Designing a minibinder for a NifB/NifX family protein

An asparagine stands just past two glycines, where a loop of the target turns into a helix. It marks one edge of the site studied here, on a NifB/NifX family molybdenum-iron cluster-binding protein from Methanogenium. The structures and outcomes are all computed, so every statement about binding is a prediction rather than a measurement.

The target sequence, possibly one domain of the protein: MKVCITSKGDSPESAAENRFGRTPYFVVYNDETGEVIETINNASANDASGVGPKVVQMLVSKGVNVVVTGQVGGNANKGLEVAGIPTYAFGEAKTVADAYTAYKAGTLKRIV

The starting binder, 64 residues long: DAEAKADSSPESARIMRKFIRIFRKARREAPNGTMAELGKIFKARWDAGSAAGLDDQPDDDDDQ

Folding the sequences together gives this model.
Amino acid sequence: MKVCITSKGDSPESAAENRFGRTPYFVVYNDETGEVIETINNASANDASGVGPKVVQMLVSKGVNVVVTGQVGGNANKGLEVAGIPTYAFGEAKTVADAYTAYKAGTLKRIV
Amino acid sequence: DAEAKADSSPESARIMRKFIRIFRKARREAPNGTMAELGKIFKARWDAGSAAGLDDQPDDDDDQ
Repeated sequence: MKVCITSKGDSPESAAENRFGRTPYFVVYNDETGEVIETINNASANDASGVGPKVVQMLVSKGVNVVVTGQVGGNANKGLEVAGIPTYAFGEAKTVADAYTAYKAGTLKRIV
Repeated sequence: DAEAKADSSPESARIMRKFIRIFRKARREAPNGTMAELGKIFKARWDAGSAAGLDDQPDDDDDQ
């Protein structure tokens, strides 16, 4: 299973990014191994509009199962719901790695 | 409020409608598929530019 976390940088030590559609990076974990398997630059981050939906489309194309982020706009929320991708808020986590640890511990609030 | 407004734009709505149509088609083609399998089908349809036909035509087609 793939867990995608929105990130300000390209590593698990990077700060978590609150924005979903305009996050600069995604860090993707293999949930069975706990290892990072991919880091993605968000090609749509600076687009004028449609950023949330474009991210949802890309995540589905990559077979992402779970999202961890700060907040999600209305159209992106609908897309994640339709795709059945559970989405969680960072809570107190400051880095991507901390967010992943909190996700595994089951302590994050589900927001989609 | 700029991000919320950008996400609610007509372009966002059109992209989301196209996404839902293509995703539902992919799910019908692989009803018991994993997200990994479903994602491959979805990507192939999306890259082809083609919700063409199977969800009965997009009402979205101001695809310029």

The binder meets the site with an N-terminal loop and two helices. Each step makes two substitutions in the reference, the best design so far, and is compared with it. The substitutions are always in the binder.

1. What do F23W in helix 1 and F42T in helix 2 do? The design comes out behind in the prediction. Tryptophan keeps phenylalanine's contacts with target V60, V82 and A83, but the small threonine only grazes V60, where F42 lay against Q57, V60 and S61. Binder E11 also loses its salt bridge to target K54. Reduced nonpolar coverage is a plausible cause, and the start remains the reference.

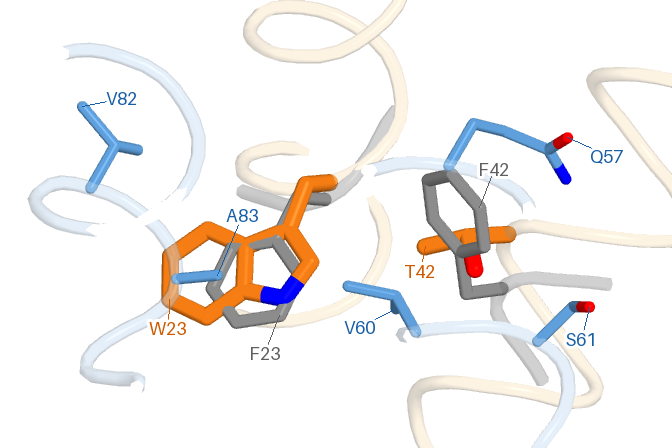
F23W and F42T beside target Q57, V60, S61, V82 and A83, with old side chains gray, new ones orange and target residues blue. Throughout, dashed lines are the polar contacts of just the one model drawn; some don't hold up in repeat predictions, and the text doesn't count them.

2. How about A6G in the loop with A13N in helix 1? The calculation favors this pair, and both are carried forward. Glycine gives up alanine's faint contacts, while the new asparagine hydrogen-bonds to target N75, which alanine only brushed. Binder S12 gains a bond to N75 too, although D7 loses some contacts nearby. Polar partners may suit the N75 amide, but loop flexibility could also contribute.

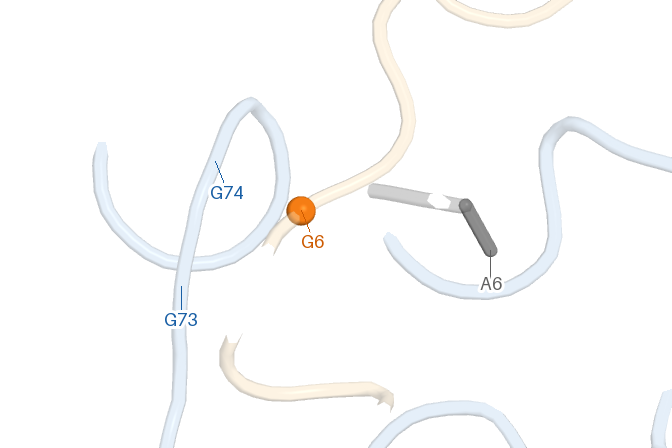
A6G near target G73 and G74, with the old binder laid onto the new pose.

3. Do R27K in helix 1 and D62E in the tail matter? The prediction hardly moves, and the reference stands. Both preserve charge, and neither position holds a steady target contact before or after.

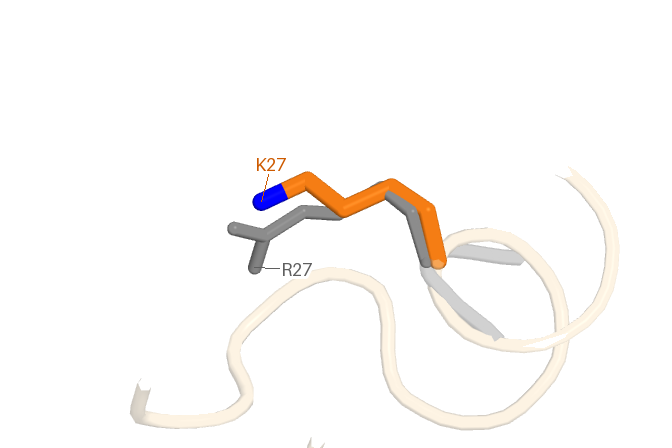
R27K, with no target residue close enough to be drawn.

4. What follows from A4T in the loop and W46H in helix 2? Binding becomes less likely, by the model. A4 rested against target Q71, whereas threonine just skims V51. Histidine, smaller than tryptophan, retains only slight contact with target Q57. Either loss could account for the result, and neither substitution is kept.

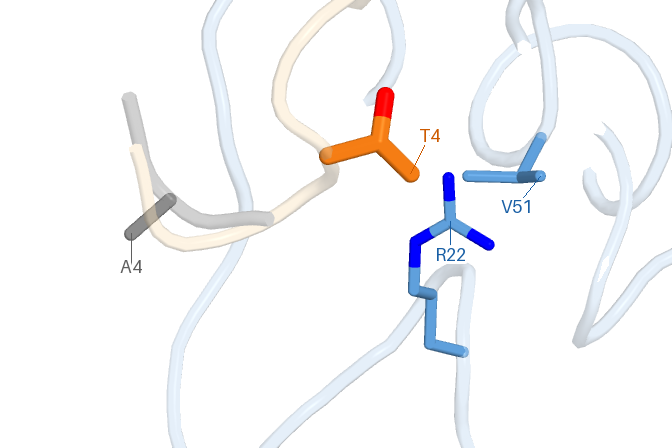
A4T near target R22 and V51, with the old binder laid onto the new pose.

5. How does the loop respond to D1Y and G6Q? The calculation disfavors them, so the reference is unchanged. Neither original residue had a steady contact. Tyrosine now brushes target Q71, and glutamine brushes R22, A48, S49 and G50. These light touches do not explain the setback, though replacing glycine may restrict the loop's shape.

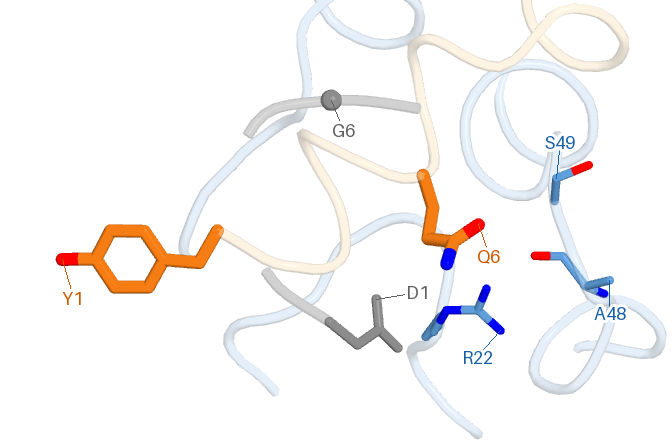
D1Y and G6Q near target R22, A48 and S49, with the old binder laid onto the new pose.

6. And D1S at the N-terminus with A44K in helix 2? They are predicted to be advantageous, and both enter the reference. Serine hydrogen-bonds to target Q71, where aspartate had no lasting partner. Position 44 makes no steady contact as either alanine or lysine. The new bond is the visible gain, but both substitutions also make the binder less negative, so the credit cannot be assigned.

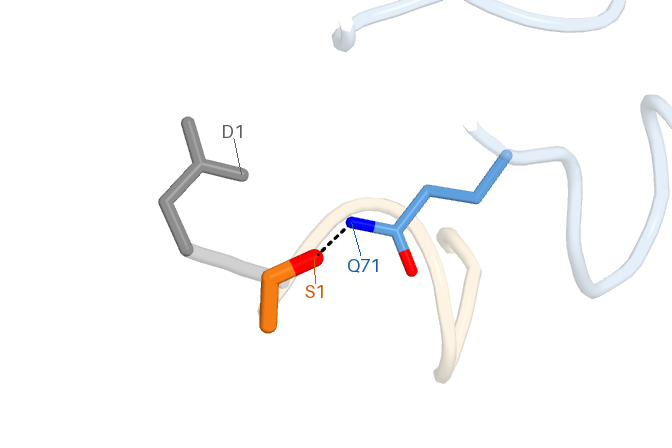
D1S beside target Q71, with the old binder laid onto the new pose.

7. What happens with G49I in helix 2 and D62E in the tail? The design finishes about level in the prediction and is not adopted. Neither position engages the target before or after, so isoleucine's added bulk finds nothing there to cover.

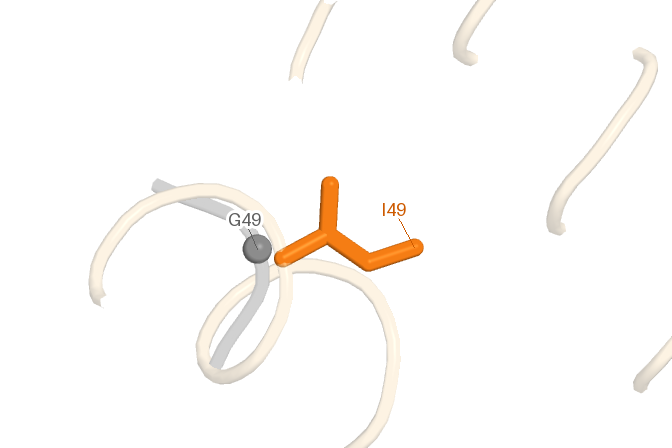
G49I, with no target residue close enough to be drawn.

8. Is anything changed by A2P in the loop and A36K in helix 2? Both are predicted to be tolerated, without displacing the reference. Position 2 still lacks a steady contact, and lysine skims target G63 just as alanine did.

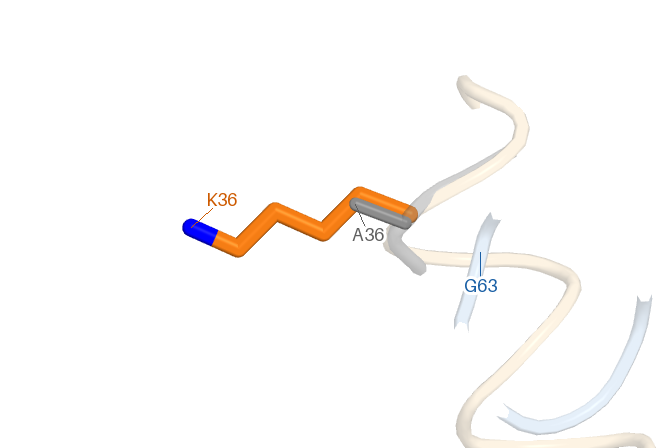
A36K beside target G63.

9. What comes of K43A and G49V, both in helix 2? By the model, binding is about as likely as before, and the reference holds. Alanine rests against target S61 as lysine did, suggesting that this contact needs neither length nor charge. Position 49 stays uninvolved. Binder F19 loses contact with target V82, and W46 its hydrogen bond to Q57, at no evident net cost.

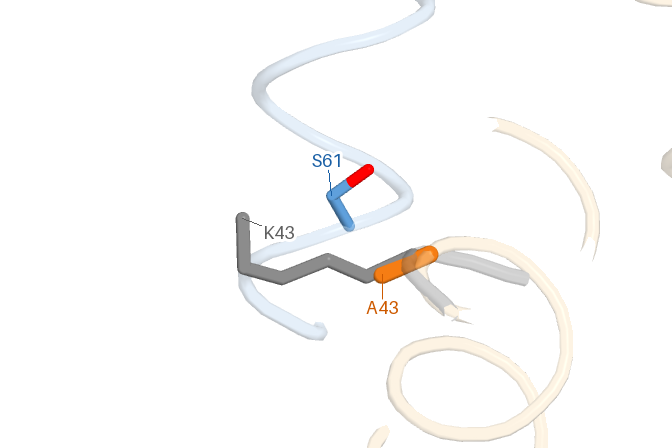
K43A beside target S61.

10. How do E3K in the loop and S12P in helix 1 fare? They come out far behind in the prediction and are dropped. E3 lay against target R19 and Q71 and made a backbone hydrogen bond with G73, all of which lysine loses. Proline sits against target G50 and gives up serine's bond to N75. The binder shifts, and N13 also lets go of N75. Charge reversal near an arginine and proline's constraint on the helix are both plausible causes.

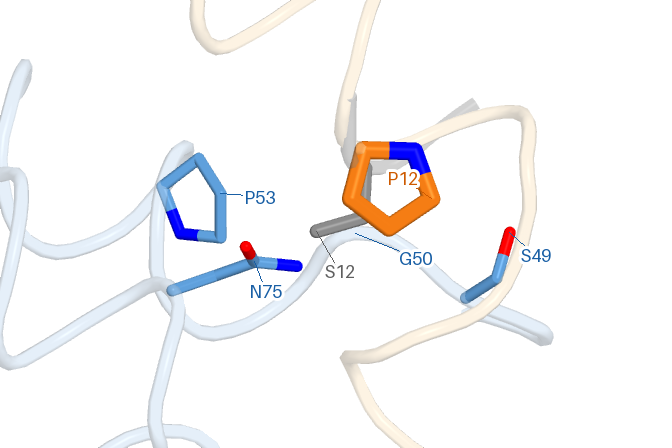
S12P among target S49, G50, P53 and N75.

11. What if G6H in the loop accompanies G39Y in helix 2? The calculation strongly disfavors the pair, leaving the reference in place. Histidine loses glycine's light touch on target G73 and G74, while tyrosine presses against V60 and S61, which G39 only grazed. Binder D7 and E11 gain some contacts, but E11 and I15 lose theirs with target K54, and S12 its bond to N75. A ring wedged into a glycine-sized gap may disturb the fit, as may the altered loop.

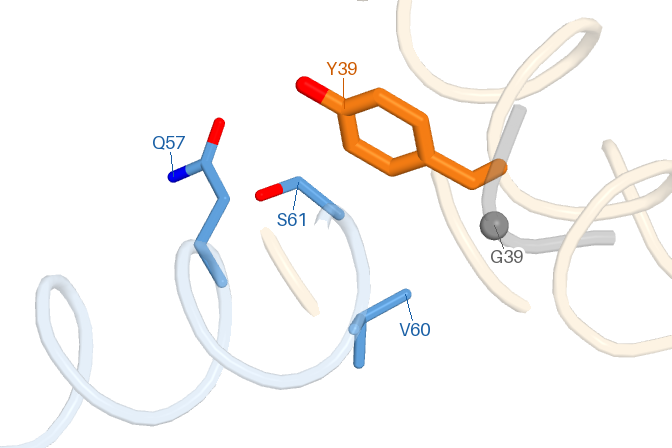
G39Y beside target Q57, V60 and S61.

12. How does helix 1 take I20N and F23Y? They are predicted to be very damaging, and neither is retained. Asparagine scarcely reaches target V82, which isoleucine covered. Tyrosine keeps V82 but loses V60 and A83. The binder moves, gaining some contacts while F19 leaves target V60 and the hydrogen bonds to S49 from E11 and to N75 from N13 break. An amide and a hydroxyl probably suit this nonpolar patch poorly.

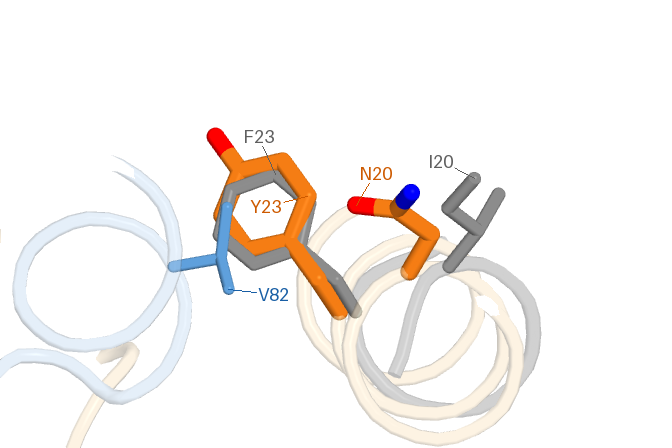
F23Y and I20N beside target V82, with the old binder laid onto the new pose.

13. Where do G6N in the loop and F42N in helix 2 leave the design? It falls behind in the prediction, and the reference stays. N6 brushes target R22 and G50 instead of G73 and G74. N42 keeps V60 but loses Q57 and S61. Binder D7 gains contacts, while the salt bridge from E11 to target K54 disappears. As in step 1, a small polar residue seems a poor replacement for F42, though again it is not tested alone.

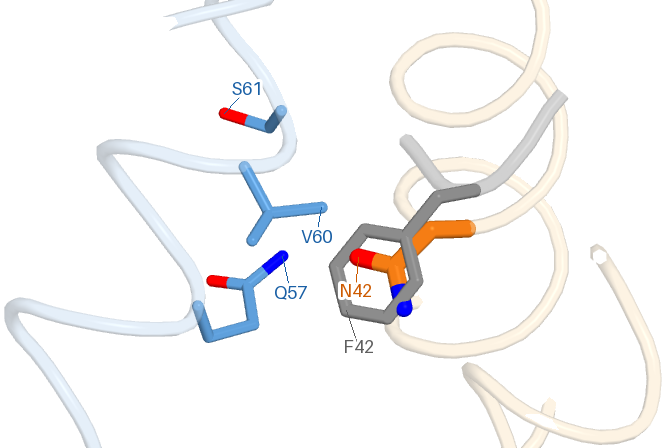
F42N beside target Q57, V60 and S61.

14. What is the effect of E11F and F19L in helix 1? Binding is much less likely, by the model, and the pair is discarded. E11 bonded to target S49 and K54, while F19 spanned V56, Q57, V60, G79 and V82. The variant cannot be placed reliably, so its contacts are unknown. Removing a charged partner while shrinking a central side chain may weaken both parts of the interface.

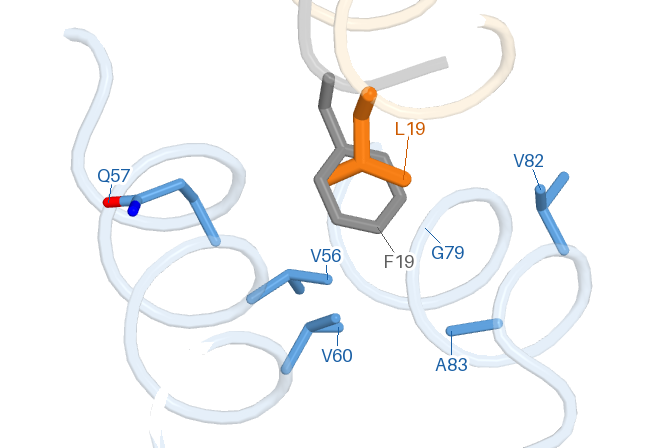
F19L with target V56, Q57, V60, G79, V82 and A83.

15. What about E3Q in the loop with W46F in helix 2? The calculation disfavors this design, so it is set aside. Glutamine holds none of E3's contacts. Phenylalanine still lies against target Q57 but lacks tryptophan's ring NH to hydrogen-bond with it, and binder F42 loses S61. That bond also vanished harmlessly in step 9, so its loss alone is a doubtful explanation.

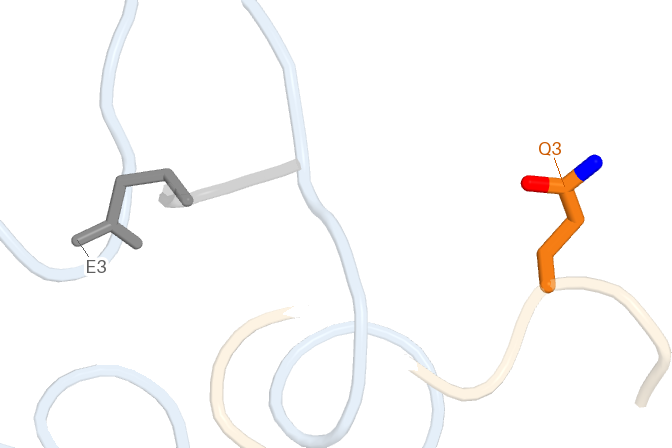
E3Q, with the old binder laid onto the new pose and no target residue close enough to be drawn.

16. How do E3H in the loop and F23L in helix 1 compare? The prediction is essentially unchanged, as is the reference. Histidine loses E3's contacts, and leucine keeps target V82 and A83 but not V60. Binder M16 trades P53 for K78, I20 leaves V82, and R27 bonds to the backbone of A83. A nonpolar side chain without a ring apparently can serve at position 23.

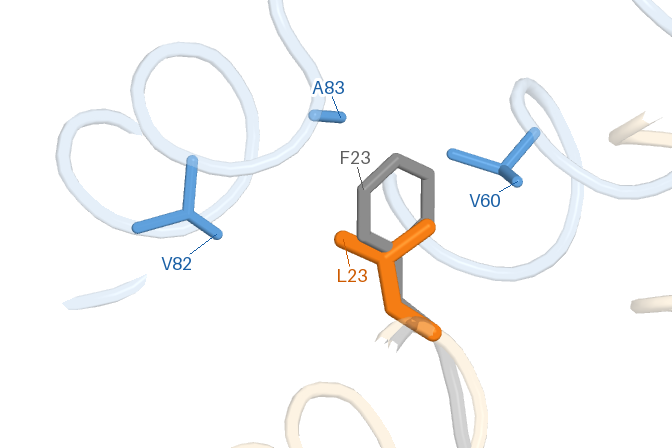
F23L beside target V60, V82 and A83.

17. What results from D7Q and S9N, just before helix 1? They are predicted to be damaging and are not kept. D7 lay against target S49 and hydrogen-bonded to the G50 backbone and, through its own backbone, to N75. Glutamine holds none of these. Position 9 changes little, still grazing S49, so the loss of the short aspartate is the likelier cause.

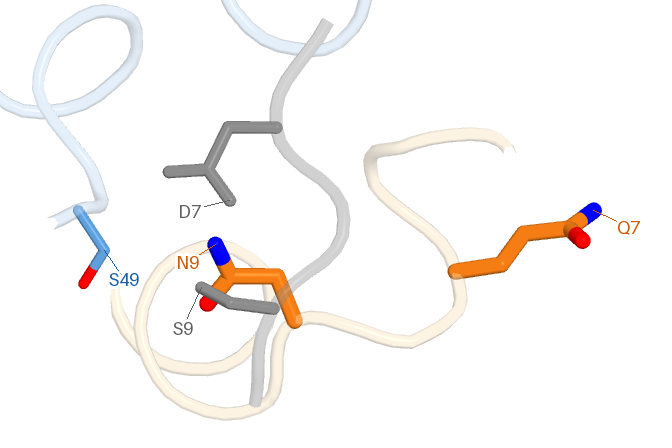
D7Q and S9N near target S49, with the old binder laid onto the new pose.

18. What do E3M and A4L do in the loop? The model rates binding about equally likely, and the reference is retained. Methionine exchanges E3's contacts for a light touch on target R22, and leucine loses alanine's slight contact with Q71 and G73. Together with step 16, this suggests that E3 is dispensable, pointing toward S12P and W46F in steps 10 and 15 without proving it.

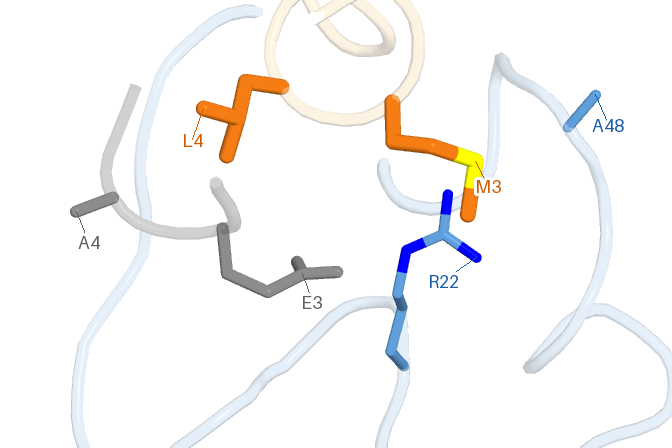
E3M and A4L near target R22 and A48, with the old binder laid onto the new pose.

The best design is the one from step 6, carrying D1S, A6G, A13N and A44K. It comes out far ahead of the start in the prediction, with a confidently modelled interface.

Its sequence: SAEAKGDSSPESNRIMRKFIRIFRKARREAPNGTMAELGKIFKKRWDAGSAAGLDDQPDDDDDQ

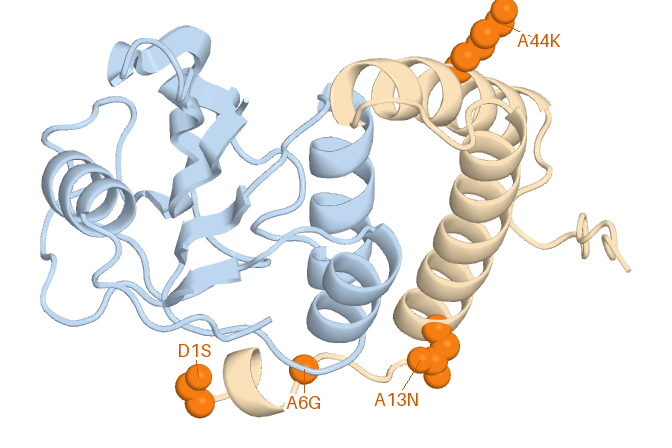
The final complex, with the target pale blue, the binder pale orange and side chains that differ from the start as orange spheres.

What does this target want? Since substitutions came in pairs, the answers are inferences. The predictions favor nonpolar coverage of target P53, V56, V60, G79, V82 and A83, supplied by binder I15, M16, F19, I20 and F23, with leucine tolerated at 23. On helix 2, they favor the large aromatics F42 and W46 over target Q57, with F42 also covering V60 and S61.

At the polar edge, they favor binder S12 and N13 for target N75, D7 for the G50 backbone, E11 for S49 and K54, and perhaps S1 for Q71. Binder positions 3, 43, 49 and 62 appear permissive. The calculations argue against polar groups at binder positions 20, 23 and 42, smaller rings at 46, proline at 12, and bulk in place of the glycines at 6 and 39.